Student: What surface of the target does this nanobody cover?

Tutor: The target is the chemotaxis protein CheY from Prochlorothrix hollandica, and the binder covers a helix near its N-terminus and a neighboring loop leading into a later helix. Everything said here about structures and binding is computed, not measured.

Student: Here are the sequences, each numbered sequentially rather than by an antibody scheme.

Target: MTQTILVVDDQSHIRFLLEKVLEPLRREGVLVVTAVNGFDALKLAEILRPQLIFLDILLPKLDGFEVCRRIKQEQEMTDTYVAFVTAKGEEGDVEEGLAVGGDRYITKPFDPDAILKLALEVLHLSLSPMPEPPF

Starting nanobody: EVKLVESGGGLVQPGGSLRLSCAASGSLSSFLLMGWYRQTPGKQRDLVADIISNGETYYGDSVKGRFTISRDNTKNTVYLQMNSLKPEDTAVYYCYGMMVRGPAYWGQGTQVTVSS

The predicted pose of the binder on its target:
Amino acid sequence: MTQTILVVDDQSHIRFLLEKVLEPLRREGVLVVTAVNGFDALKLAEILRPQLIFLDILLPKLDGFEVCRRIKQEQEMTDTYVAFVTAKGEEGDVEEGLAVGGDRYITKPFDPDAILKLALEVLHLSLSPMPEPPF
Amino acid sequence: EVKLVESGGGLVQPGGSLRLSCAASGSLSSFLLMGWYRQTPGKQRDLVADIISNGETYYGDSVKGRFTISRDNTKNTVYLQMNSLKPEDTAVYYCYGMMVRGPAYWGQGTQVTVSS
């Protein structure tokens, strides 16, 4: 069974960065798919039923809070982990993210290692340790 | 350890220009993304500009058209050319960078003050 990560952000440099950070998972057979707005994110979530979504809140057409609410509450995707990745970092924003069913809240700029670690944990995968340098 | 060192900050009159530099002590080619955030007291950090490894750039709305980010891989340096400076550009400017692995890297910050 192919596991899928959906990356949702309207900023091309963020999508580029996240795809690069997640590239080791593609070598493990994970499908990494991107969307640039909230409506496309919902369509892809329904079709692909991803295990993990990295979701910006500030999206055109349909914001990330509403995307998460529809995924979690209307589409009943109980196996989909939603991690917000966003510039909105105030306490009220985090509380709203949890209220709509978000599973994690990450503010930009993010830590690349934390993104990869979360993805491995959610997908129940591990990578080979990096080789130690020659002595 | 990789270190990022900013330079070029200072005091400038409104309408003036400054050029910030950020030198990496390691290999610049290892960074997927480099750029600047800025912070004024009591506010969250704002993205100013960044440049990714393929050369694409992104600018915050408040600086678009006035600031230019560039990268010189041979000197392990990223530059921020700031033109038409305004008092609201007054802030501490932090260089940052991200690699495929490891933490995000930050400089210590350099003060830019735009005042008559």

The first trial is R101G, in the binder's CDR3. What does the arginine touch?

Tutor: It only grazes target D113 and L116. The replacement is predicted to diminish binding, and glycine yields no reliable bound arrangement. Losing a positive charge near D113, or loosening the loop, may be responsible.

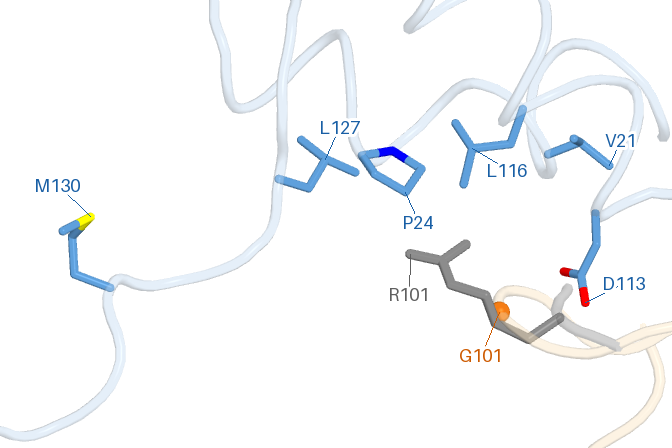
Close-up of R101G near D113 and L116, with the old side chain gray, the new one orange and target residues blue. In every panel, a dashed line is a polar contact in that particular model; the discussion ignores those that don't recur across predictions.

Student: What about its neighbor, with G102Y?

Tutor: The glycine's backbone hydrogen-bonds to target D113. Predicted affinity rises, making this the best design so far. Tyrosine keeps that bond, lies against M130 and E132 through P134 in the target's tail, and hydrogen-bonds to the backbone of P131 and E132. Binder V2, F31 and M99 also reach the tail, so the added contact area probably helps.

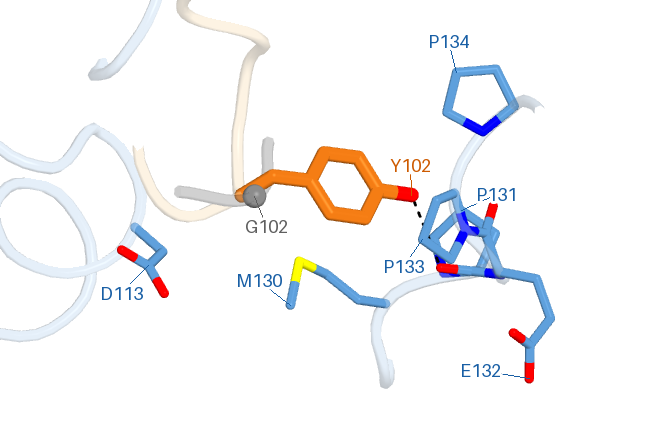
Close-up of G102Y with target D113 and M130 through P134.

Student: Building on that, what does D50E do in CDR2?

Tutor: The aspartate hydrogen-bonds to target H13 and rests against it. Predicted affinity holds steady, so D50 stays. Glutamate loses the packing but keeps the bond, which may be what matters more.

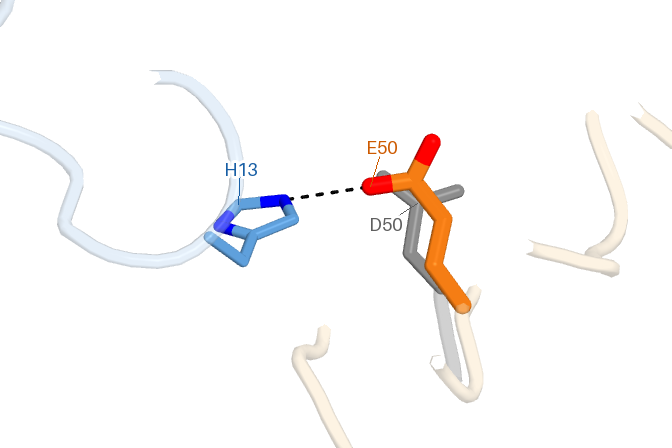
Close-up of D50E with target H13.

Student: And G26S+I52M+R101S+Y102L?

Tutor: Binder G26 skims target F135, and I52 sits against F16. R101 now contacts L116, L127, M130 and the S128 backbone, while Y102 holds D113 and the tail. This set is expected to reduce affinity sharply. No dependable complex emerges, and the trial cannot single out a culprit.

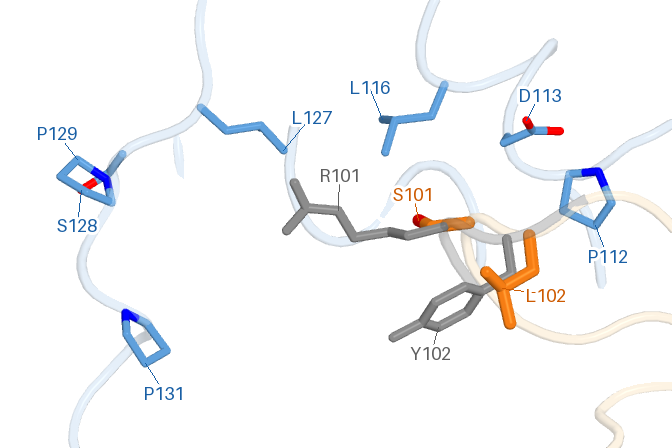
Close-up of Y102L and R101S with target residues including D113, L116 and L127.

Student: How does Y96M+M99Y+V100Q+R101V fare?

Tutor: All lie in CDR3. Y96 brushes target P109, M99 leans on P134 and F135, V100 grazes K20, and R101 reaches L116 and the tail. Predicted affinity falls steeply, with no trustworthy placement of the binder. Losing arginine again may contribute, but the other replacements could too.

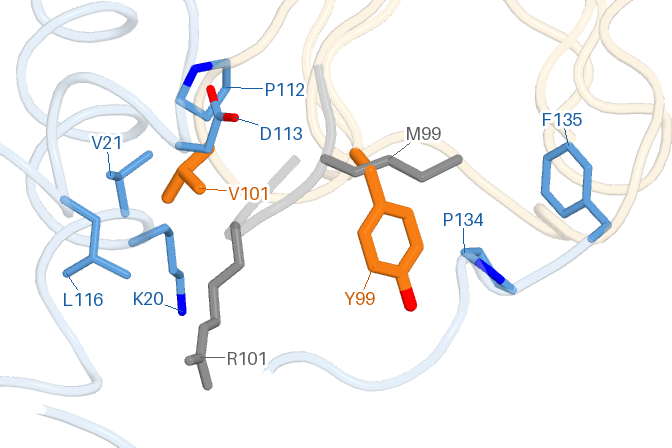
Close-up of R101V and M99Y laid onto the earlier design's pose, with target residues including L116, P134 and F135.

Student: What happens with D50Y?

Tutor: The aspartate, again, bonds to and touches target H13. Tyrosine is predicted to diminish binding. Yet it keeps both interactions and adds L17, while binder Y96 gains target P109 and R101 gains P24. The contacts don't explain the loss, though this position may prefer an acid to a bulky ring.

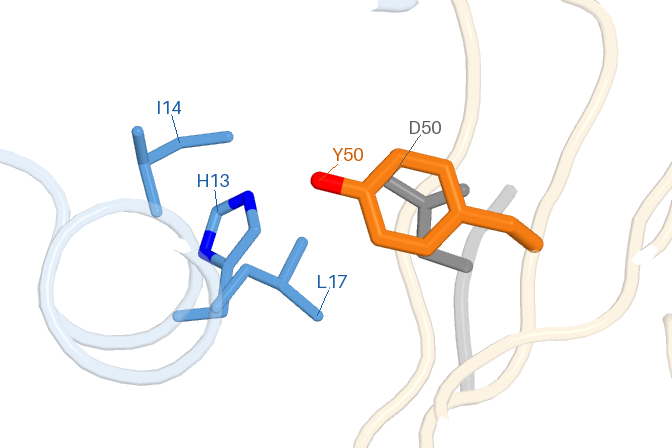
Close-up of D50Y with target H13, I14 and L17.

Student: And Y58F, also in CDR2?

Tutor: In the best design so far, this tyrosine lies against target H13. Predicted affinity is essentially unchanged, and Y58 remains. Phenylalanine makes the same contact, suggesting that the hydroxyl adds little.

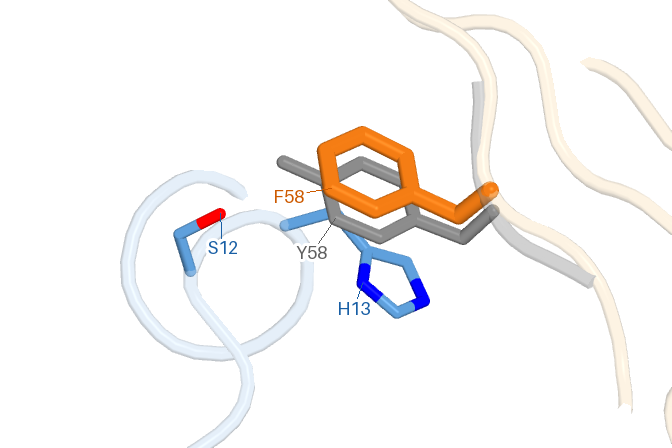
Close-up of Y58F with target S12 and H13.

Student: What does G26W do in CDR1?

Tutor: The glycine hardly reaches target F135. The replacement is expected to leave affinity about level and is not kept. Tryptophan covers P133, P134 and F135, but binder V2, F31 and M99 lose F135, so gains and losses may cancel.

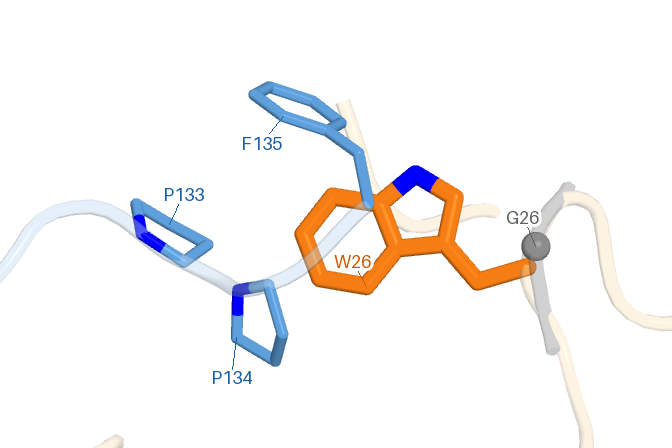
Close-up of G26W with target P133, P134 and F135.

Student: What about Y102L alone?

Tutor: The tyrosine has its backbone bond to target D113 and its contacts along the tail. Leucine is predicted to diminish binding greatly and gives no credible complex. Since glycine supports a complex here, losing the ring seems an incomplete explanation; branched leucine may fit poorly beside D113. This replacement could by itself account for the outcome of the earlier set containing it.

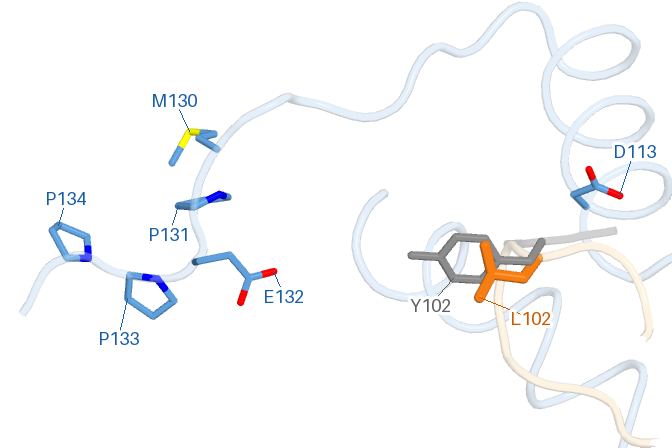
Close-up of Y102L with target D113 and M130 through P134.

Student: How does G26Y compare?

Tutor: It starts from the same faint touch on target F135. Predicted affinity scarcely moves, so glycine stays. Tyrosine meets P134 and F135, while binder V2 and F31 lose F135 and M99 loses P134, apparently another even trade.

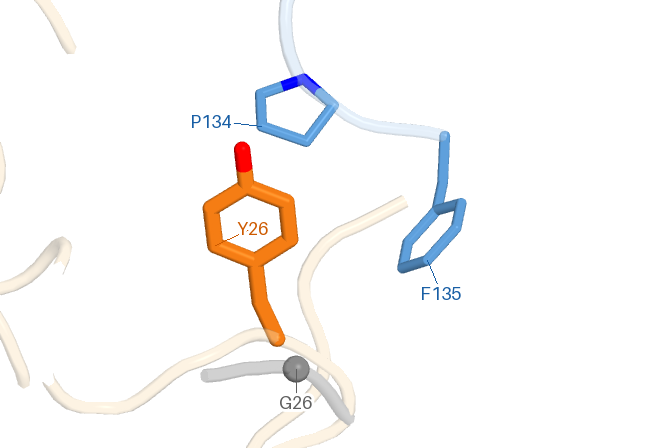
Close-up of G26Y with target P134 and F135.

Student: And G26M?

Tutor: Again the glycine is just within reach of target F135. No real change in affinity is expected, and methionine is not adopted. It touches F135, but binder F31 and M99 give up tail contacts and Y102 loses its bond to the E132 backbone. Bulk here seems merely to redistribute contacts with the tail.

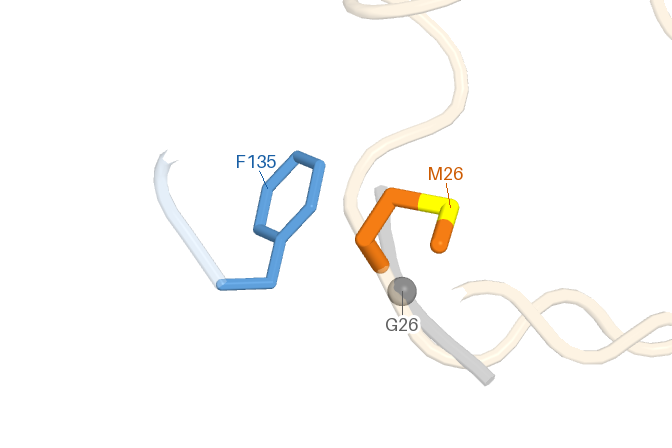
Close-up of G26M with target F135.

Student: Back in CDR3, what does A104V do?

Tutor: The alanine's backbone hydrogen-bonds to target D111. This replacement is expected to enhance affinity and becomes part of the best design so far. Valine preserves the bond and nestles against P109 and D111. Binder Y96 also gains P109, although R101 lets go of L127. A slightly larger nonpolar side chain probably fills space beside the proline ring.

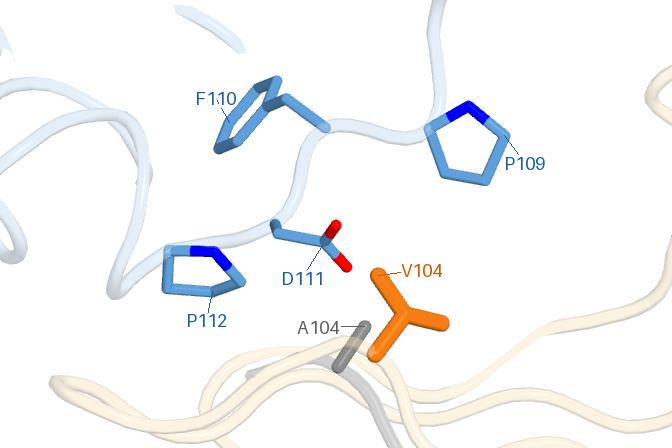
Close-up of A104V with target P109 through P112.

Student: From there, what about L33V+I52T+Y96P+R101Q?

Tutor: Binder L33 contacts target L17, I52 contacts H13 and F16, Y96 meets P109, and R101 meets L116 and M130. Predicted affinity falls a long way, and no convincing complex forms. Proline might distort the strand entering CDR3, and arginine is gone again, but neither effect is isolated.

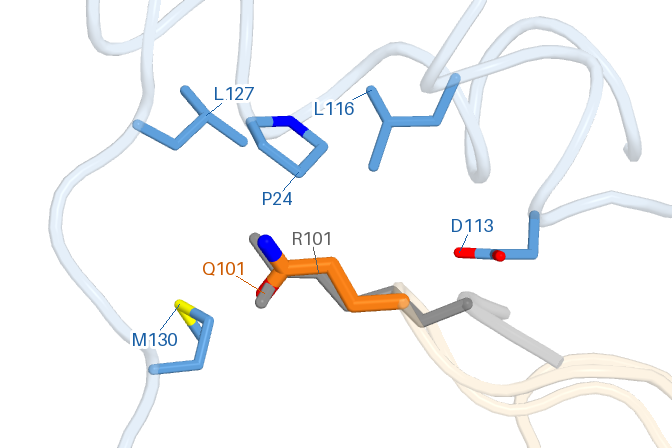
Close-up of R101Q with target residues including D113, L116 and M130.

Student: And I52T+M99K+V100A+Y102G?

Tutor: I52 rests on target H13 and F16, M99 grazes P112, and V100 grazes K20 and P112. Y102 by now shows only its backbone bond to D113. Together these are predicted to boost binding, giving a new best design so far. Threonine keeps H13 and F16, K99 and A100 touch the target only lightly, and glycine retains the D113 bond. Binder R101 gains a salt bridge to D113 while losing M130; L33 loses L17, and D50 no longer packs against H13. The salt bridge may drive the gain, but no single replacement can take credit.

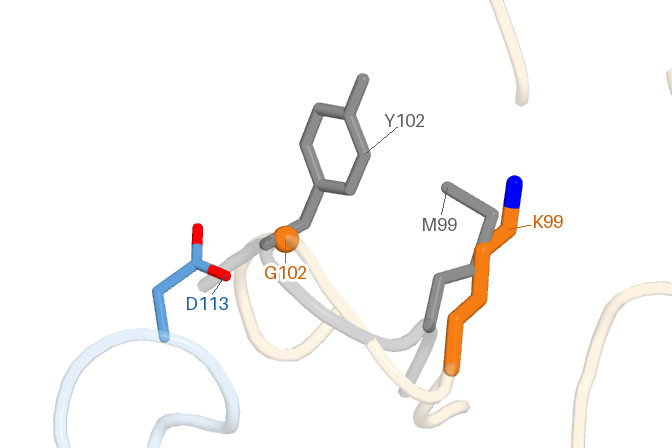
Close-up of Y102G and M99K with target D113.

Student: What does T52N+E56Y+M98F+P103R do to that design?

Tutor: Binder T52 touches target H13 and F16, and E56 hydrogen-bonds to S12. M98 sits among L17, P109, F110 and P112, while P103 skims D111 and P112. The combination is expected to reduce affinity severely, leaving no reliable bound arrangement. A rigid ring may not fit where flexible methionine does, though any of these replacements could be responsible.

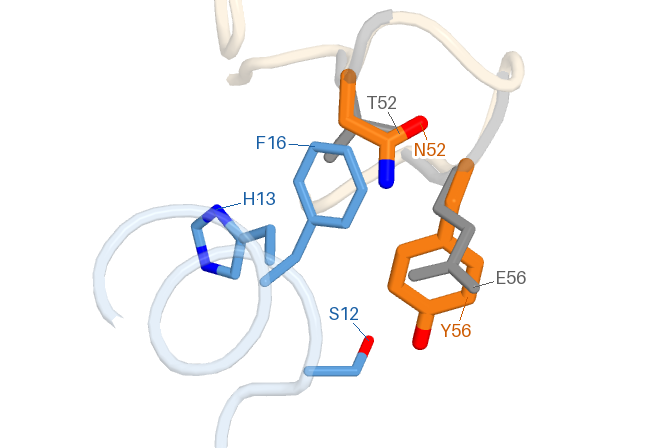
Close-up of E56Y and T52N laid onto the earlier design's pose, with target S12, H13 and F16.

Student: Which design is best overall?

Tutor: The one carrying I52T+M99K+V100A+A104V, with position 102 back to glycine. Its predicted affinity is far above the starting design's, and its interface is modelled with confidence.

Final nanobody: EVKLVESGGGLVQPGGSLRLSCAASGSLSSFLLMGWYRQTPGKQRDLVADITSNGETYYGDSVKGRFTISRDNTKNTVYLQMNSLKPEDTAVYYCYGMKARGPVYWGQGTQVTVSS

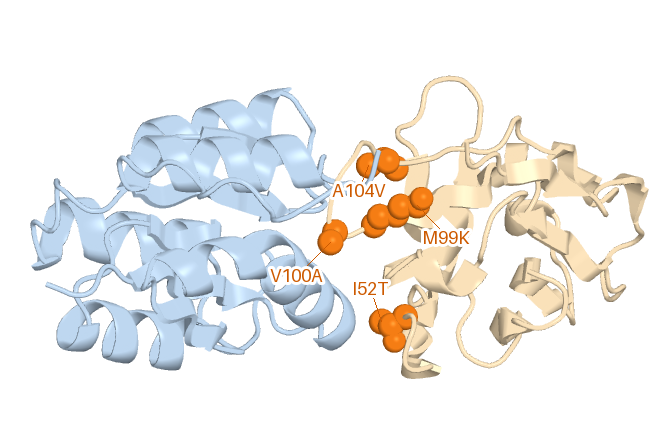
The whole final complex, with the target pale blue, the binder pale orange and side chains that differ from the start as orange spheres.

Student: So what does this target want from a binder?

Tutor: The predictions favor nonpolar cover for its exposed hydrophobic residues: binder L32 against F16, L17 and K20, M98 between L17 and the P109 loop, and Y37, V104 and W106 around P109. Around target H13 they favor an acid at binder position 50, an aromatic ring at 58 and threonine or isoleucine at 52, with N54 on F16 and E56 bonding to S12. Target D113 is best served by arginine at 101 and a backbone bond from glycine or tyrosine at 102. Of these positions, only 50, 58, 101, 102 and 104 are tested individually.

The predictions argue against leucine at 102, tyrosine at 50 and giving up R101. Enlarging position 26 to reach the tail brings no expected benefit, and the final design does without the tail's tip.